The target is a TRAM domain-containing protein.

Target sequence: MEDQVDEEVKNERVHRLITLNDQLAKEYASRFEGEVLEVIPEEHITEGNQENLIAGYTDNYLRVVFEGSDELIGKLVKVKITKAGYPHNEGQFVRVLEEQLS

Starting nanobody (VHH), numbered sequentially along the chain: QVQLVESGGGLVQPGGSLRLSCAASGFTFSNYQMTWVRQAPGKGPEWIAVIIGSYGRNRTDSTKGRFTISRDNAKNTLYLQMTSLKPEDTALYYCAKQEDDTGDPDYRGPGTQVTVSS

The two are predicted to dock like this:
């Protein structure tokens, strides 16, 4: 499969948007409060309150942190955006979607 | 079609325990978060617990440490284990599923009555 370069370009663009303008990212994200977006959670987030938090990015490059079990990491899920913020947006898990085959 | 059917309610003395069940059908149960909601006479609904995958937690301080949400995905069943029951826990208890695309609670069962009487 020969699309590895496209994935690296997408990852670089996501990081650049996040680092270049957090204020514009927050303003953009606020348009999506109350909407359900697709996320692939990639990491566990440890906080002092011991809640199970996981995080990932939406198709439109929003970093979202939400409650969920680690078994969701790597799955395509739907998350409702509940609060736009810095350095990340808050969300609420809705459900797991089928993985994309290609 | 989505169906949710609760059971396990009844009359219990203060300090007692009950285990509620919610049998689910008509959707891929394991893909959804599920909630328990209670409604006492003359009061609005109270969302008391949520489970996301295998992670369950209480949503209200009044039930923390006394109520535990769990699920068995192989049996398509949601559970609420209630201990140290109090008269203020008297309510209709029902489970709820969020709507596929909005995340809003949309489907609920008819509920099971829990009555705690001294």
């Amino acid at each position: 499969m020969e699309d590895q370069v496209d994935e690296e370009v997408k990852n670089e663009r996501v990081h650049r948007l996040i680092t270049l303008n957090d204020q514009l990212a927050k303003e953009y994200a606020s348009r999506f409060e109350g909407e359900v977006l697709e996320v692939i959670p990639e990491e566990h987030i440890t906080e002092g309150n011991q809640e199970n938090l996981i995080a990932g990015y939406t198709d439109n490059y929003l970093r979202v942190v939400f409650e969920g079990s680690d078994e969701l990491i790597g799955k395509l899920v739907k998350v409702k955006i509940t609060k736009a913020g810095y350095p990340h947006n808050e969300g609420q898990f809705v459900r797991v979607l089928e993985e994309q085959l290609s | 079609q989505v169906q949710l059917v609760e059971s396990g309610g009844g009359l219990v003395q203060p300090g007692g325990s009950l285990r509620l069940s919610c049998a689910a059908s008509g959707f891929t149960f394991s893909n959804y978060q599920m909630t328990w909601v209670r409604q006492a006479p003359g009061k609005g609904p109270e969302w008391i617990a949520v489970i996301i995958g295998s992670y369950g937690r209480n949503r209200t301080d009044s039930t923390k440490g006394r109520f535990t949400i769990s699920r068995d995905n192989a049996k398509n069943t949601l559970y609420l284990q209630m201990t140290s029951l109090k008269p203020e826990d008297t309510a209709l208890y029902y489970c709820a599923k969020q709507e596929d695309d909005t995340g809003d609670p949309d489907y609920r069962g008819p509920g099971t009555q829990v009555t705690v009487s001294s």

All structures and binding changes described here are computational predictions, not experimental observations.

## Mutant 1: R57E

R57E is predicted to bind worse than the starting design. Arg57, in the binder's CDR2 loop, forms a salt bridge with the target's Glu67. Glutamate would put like charges together, which may be why the model finds no convincing way to dock the mutant.

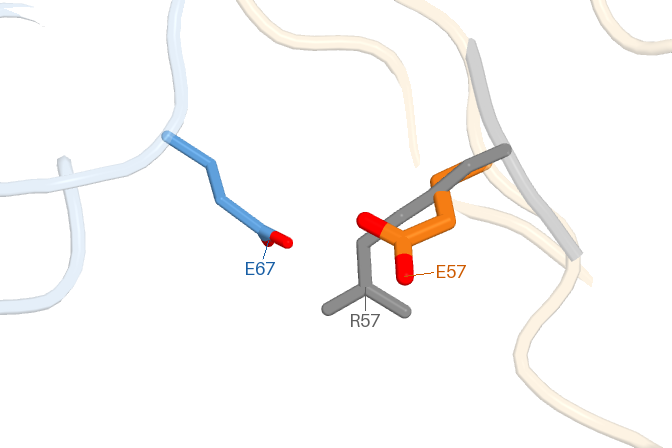
R57E beside Glu67, with the old side chain in gray, the new one in orange and the target in blue. In every panel, a dashed line is a polar contact in that particular model; the text counts only contacts that most of the models share.

## Mutant 2: G53R

G53R scores below the starting design. Gly53 in CDR2 only grazes the target's Ser69 and Glu71. Arginine could in principle pair with that glutamate, but no reliable complex emerges, suggesting that the long side chain fits poorly.

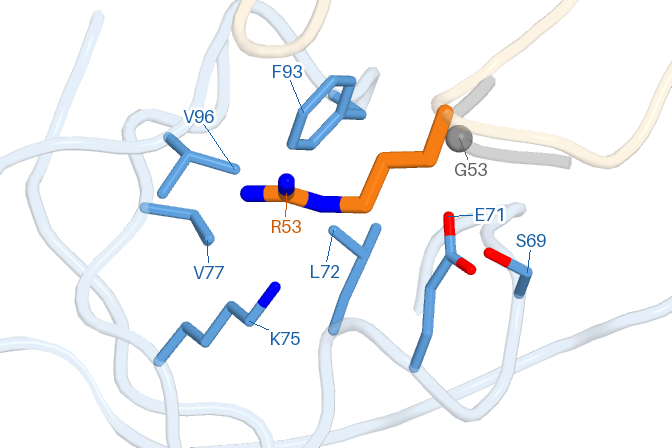
G53R overlaid on the earlier pose, near target residues Ser69, Glu71, Leu72 and Phe93.

## Mutant 3: G53K

G53K underperforms in silico. Where glycine lightly touches the target's Ser69 and Glu71, lysine leaves the binder's placement uncertain. Together with the arginine result, this argues against a long, positively charged side chain here.

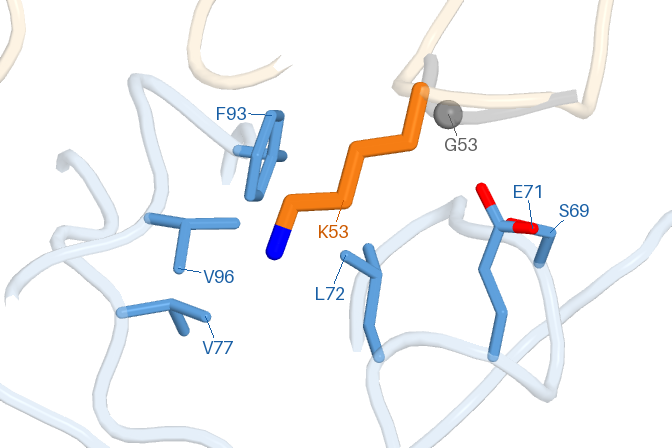
G53K overlaid on the earlier pose, near target residues Ser69, Glu71, Leu72 and Phe93.

## Mutant 4: Q33F and Y55F

Combining Q33F and Y55F is expected to reduce affinity. Gln33 in CDR1 hydrogen-bonds to the backbone of the target's Phe93, while Tyr55 in CDR2 rests against target residues Asn52, Glu67 and Ser69. Both mutations remove polar groups, but without a dependable structure or a separate test, neither can take the blame.

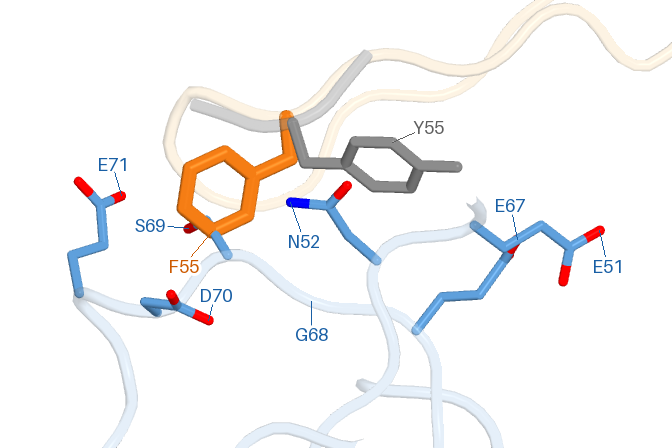
Y55F overlaid on the earlier pose, near the target's Asn52, Glu67 and Ser69.

## Mutant 5: Q33H and S54A

With Q33H and S54A, the nanobody is less likely to bind, by the model. The original Ser54 in CDR2 makes backbone hydrogen bonds with the target's Ser69 and Glu71; the mutant's contacts cannot be placed with confidence. Both pairs that replace Gln33 do worse, hinting that its amide matters.

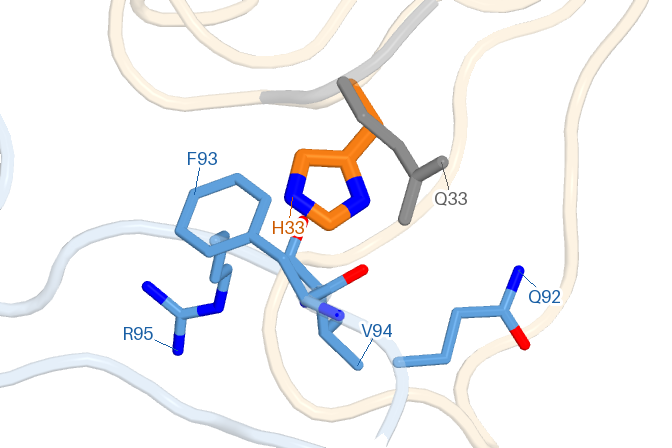
Q33H overlaid on the earlier pose, beside the target's Gln92, Phe93, Val94 and Arg95.

## Mutant 6: D101W

D101W scores about level with the start. Asp101 in CDR3 forms a salt bridge with the target's Lys78, whereas tryptophan lies against the target's Lys80 and Gln92. That packing and some added CDR2 contacts may offset the lost charge pair. The starting sequence remains the working design.

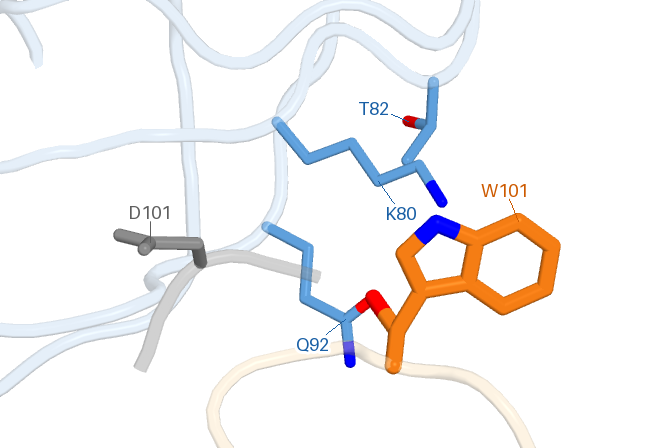
D101W near the target's Lys80, Thr82 and Gln92, with the old binder overlaid on the new pose.

## Mutant 7: Q98P

Q98P is predicted to bind far better. Gln98 in CDR3 merely brushes the target's Gln92 and Val94, but proline sits against Val94. Elsewhere, the binder's Gln33 gains a backbone-to-backbone hydrogen bond with that valine, Thr102 a backbone hydrogen bond to target Lys80, and Thr28 a contact with target Glu98.

Proline's nonpolar ring suits valine, and its restricted backbone may hold the loop in a favorable shape. Q98P enters the working design.

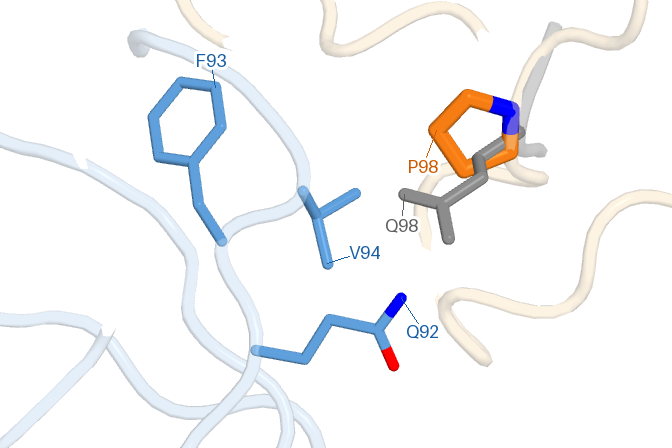
Q98P beside the target's Gln92, Phe93 and Val94.

## Mutant 8: D101G

D101G leaves predicted binding essentially unchanged and is not kept. Glycine gives up the salt bridge to target Lys78 and just reaches target Val36. The binder's Thr102 and Asp104 lose their bonds to target Lys80, while its Tyr32 gains a hydrogen bond to target Arg95. These lysine contacts appear dispensable here.

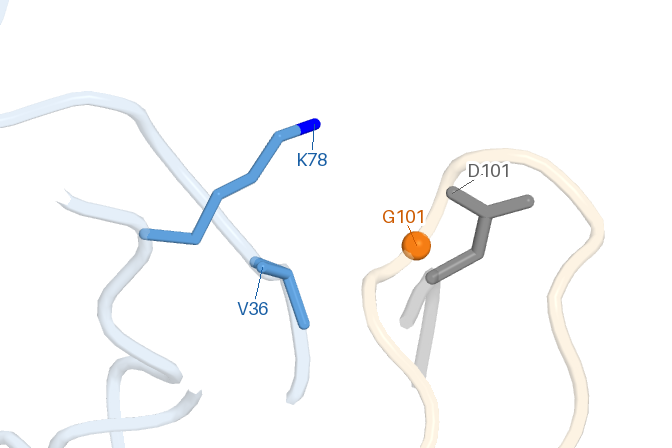
D101G with the target's Val36 and Lys78.

## Mutant 9: P105F

P105F outperforms the working design in silico and is carried forward. Pro105 in CDR3 has no lasting contact with the target, and phenylalanine only skims the target's Gln92. Meanwhile, binder Thr28 loses its contact with target Glu98. The contacts do not explain the gain.

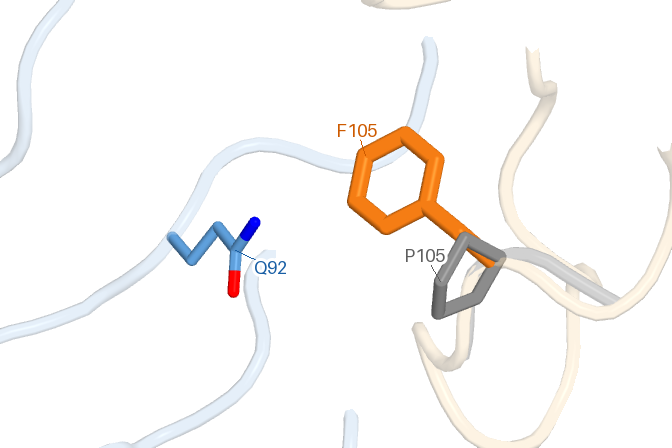
P105F near the target's Gln92.

## Mutant 10: D101F

D101F makes no clear difference in the model, so aspartate stays. Phenylalanine trades the salt bridge with target Lys78 for a faint contact with target Val36. With tryptophan, glycine and phenylalanine all tolerated, position 101 seems to demand neither a charge nor a particular size.

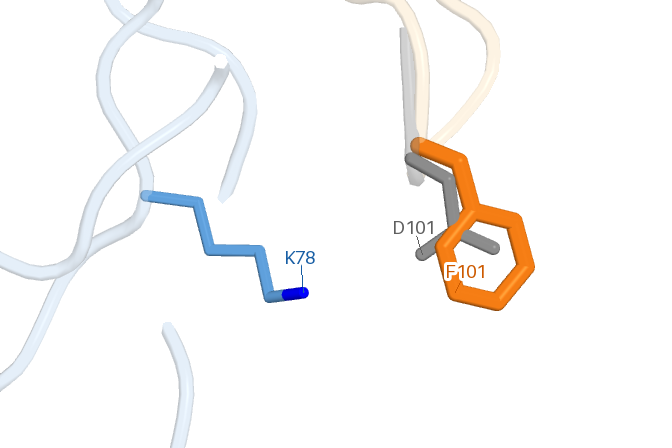
D101F near the target's Lys78.

## Mutant 11: D101S and G103Q

D101S with G103Q scores below the working design. Ser101 cannot keep the salt bridge to target Lys78. In the same loop, Gly103 lightly touches the target's Val36, Lys80 and Val94, but glutamine finds no steady partner, and binder Asp104 loses its salt bridge to Lys80. The tolerance at position 101 makes G103Q the likelier cause, though it is not tested alone.

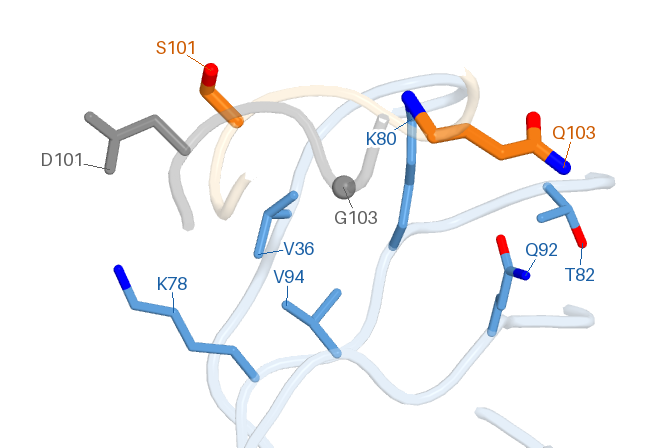
G103Q and D101S near the target's Val36, Lys78, Lys80 and Val94.

## Mutant 12: Y32W and G53H

Y32W plus G53H is predicted to bind about as well as the working design, and neither is kept. In CDR1, tryptophan preserves tyrosine's contact with target Arg95 and adds target Val94. His53 goes beyond glycine's light touch, hydrogen-bonding to the target's Glu71 and leaning on its Leu72. Losses elsewhere, including binder Tyr55's hydrogen bond to target Asn52, may cancel these gains.

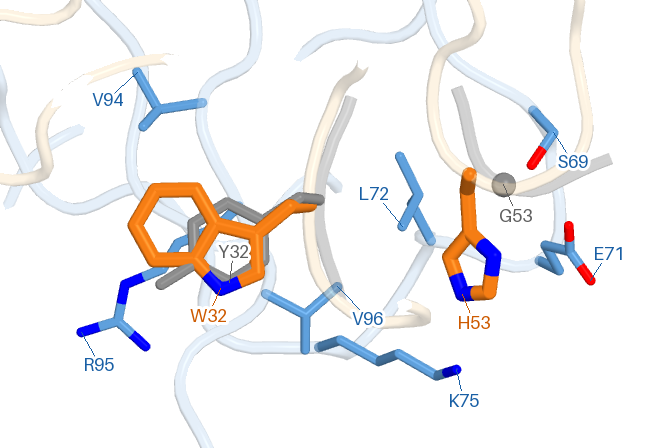
G53H and Y32W with the target's Glu71, Leu72, Val94 and Arg95.

## Mutant 13: I52L

I52L is expected to reduce affinity sharply. Ile52 in CDR2 nestles against the target's Glu67, Gly68 and Phe93, and leucine no longer reaches Gly68. Binder Tyr55 also loses Gly68, along with its hydrogen bond to the backbone of target Asn52. Leucine and isoleucine differ only in branching, so this patch seems to select for shape.

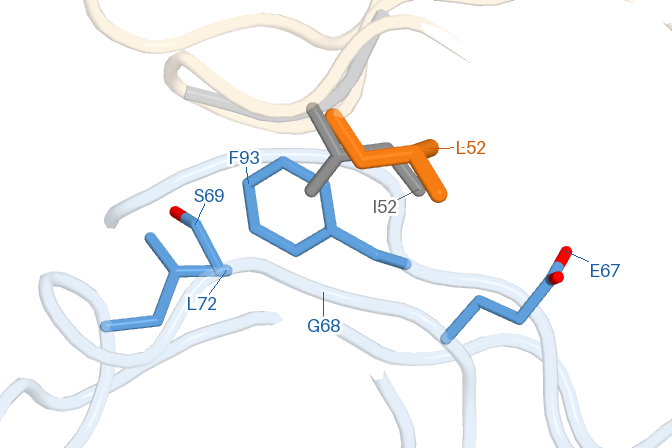
I52L beside the target's Glu67, Gly68 and Phe93.

## Mutant 14: P98L and D100F

Together, P98L and D100F score far below the working design. In CDR3, they remove both the proline resting on target Val94 and the aspartate that forms a salt bridge with target Arg95. The model yields no trustworthy complex, and either lost loop rigidity or lost charge pairing could be responsible.

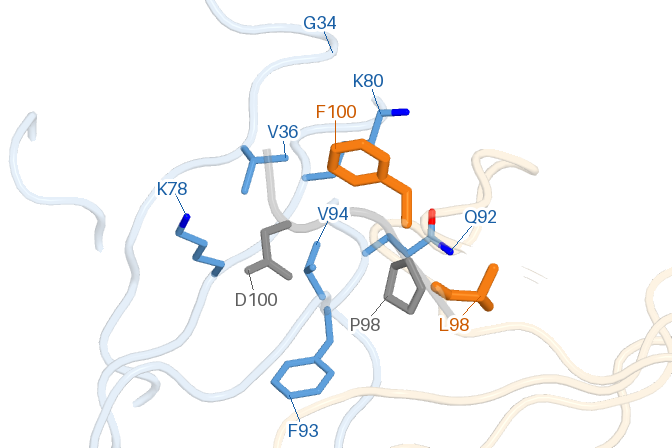
D100F and P98L overlaid on the earlier pose, near the target's Val36, Lys78, Lys80 and Val94.

## Mutant 15: S54R

S54R is much less likely to bind, by the model. Arginine keeps serine's backbone hydrogen bond to target Glu71 and even adds packing and a salt bridge there. However, the binder's neighboring Tyr55 loses its hydrogen bond to target Asn52 and its contact with target Gly68. The loop may be displaced, though the contacts alone do not account for so large a drop.

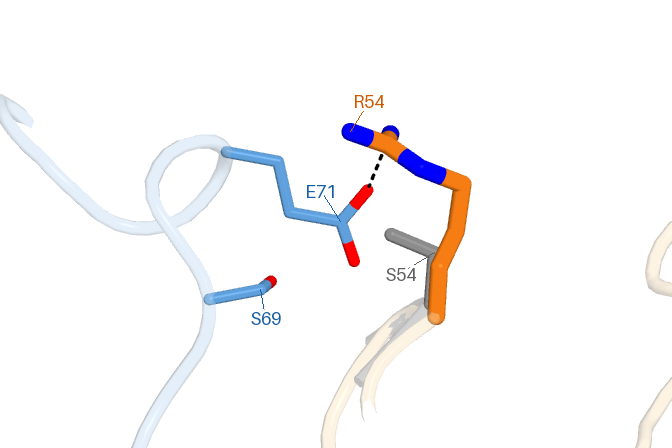
S54R with the target's Ser69 and Glu71.

## Mutant 16: Y55F

Y55F alone performs on a par with the working design in silico, and tyrosine stays. The ring still lies against the target's Asn52 and Glu67, but loses the hydrogen bond to Asn52 and the contacts with target Gly68 and Ser69. The hydroxyl thus looks optional, which points toward Q33F in mutant 4, albeit in a different background.

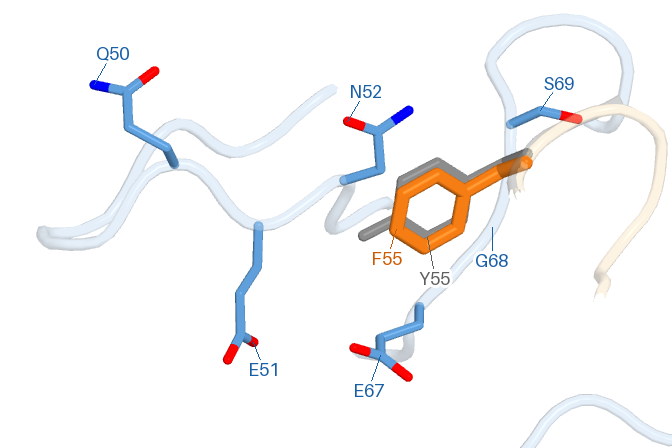
Y55F beside the target's Asn52, Glu67, Gly68 and Ser69.

## Mutant 17: G53V

G53V is expected to leave affinity about the same and is not adopted. Unlike glycine, valine presses against the target's Glu71 and Phe93, but the binder's Ile52 and Tyr55 lose touch with target Gly68. Position 53 can apparently accept a side chain, so the trouble with arginine and lysine may be length or charge.

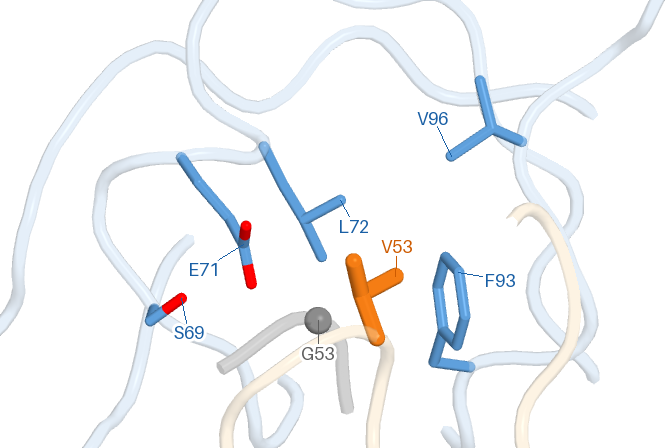
G53V near the target's Glu71, Leu72 and Phe93.

## Mutant 18: N31Y and V50L

N31Y with V50L is predicted to bind better, and both are kept. In CDR1, Tyr31 retains asparagine's packing and backbone hydrogen bond with target Val96 while extending to target Glu99. In CDR2, Leu50 reaches target Glu67, where the shorter valine has no steady contact. Binder Tyr32 also gains a hydrogen bond to target Arg95. Either larger side chain, or both, could supply the benefit.

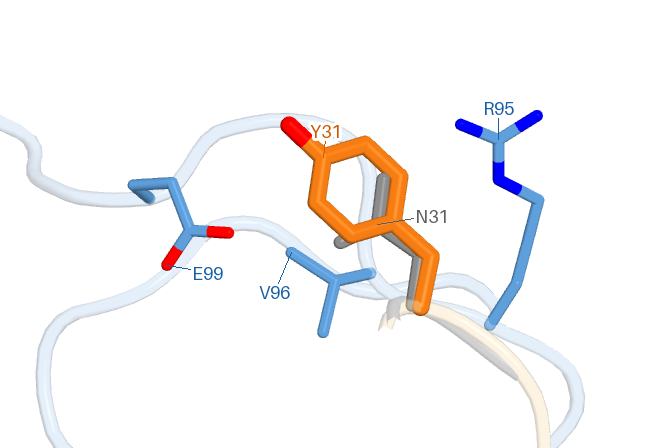
N31Y with the target's Arg95, Val96 and Glu99.

## What this target wants

The best design carries N31Y, V50L, Q98P and P105F. It scores far above the start, with a confidently modelled interface.

Final sequence: QVQLVESGGGLVQPGGSLRLSCAASGFTFSYYQMTWVRQAPGKGPEWIALIIGSYGRNRTDSTKGRFTISRDNAKNTLYLQMTSLKPEDTALYYCAKPEDDTGDFDYRGPGTQVTVSS

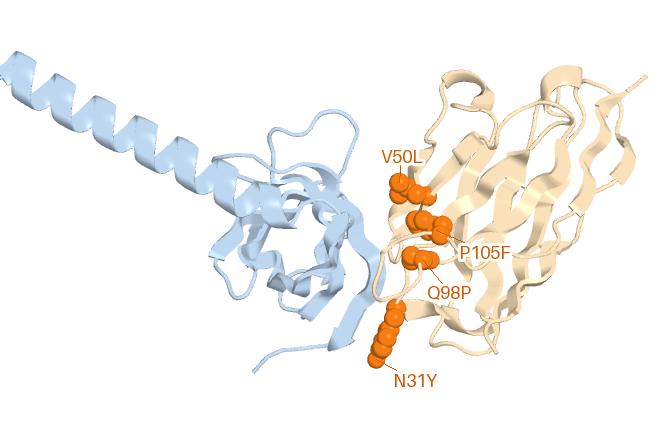
The final complex, with the target in pale blue, the binder in pale orange and side chains that differ from the start as orange spheres.

The predictions favor a binder that follows the target's strand from Phe93 to Val96. Binder positions 31 and 33 supply backbone hydrogen bonds, with glutamine apparently preferred at 33. Proline at 98, the clearest single gain, meets target Val94, while an aromatic residue at 32 and aspartate at 100 engage target Arg95.

Around the target's Glu67 and Gly68, the model favors isoleucine at 52 and positively charged arginine at 57, and accepts either tyrosine or phenylalanine at 55. The binder's Tyr31 and Leu50 help as a pair, and its Phe105 helps for reasons that remain unclear. Position 101 is permissive despite its salt bridge.

The predictions argue against a negative charge at 57, long basic side chains at 53, arginine at 54 and leucine at 52. Paired mutations also suggest caution in replacing the binder's Gln33, Pro98, Asp100 or Gly103.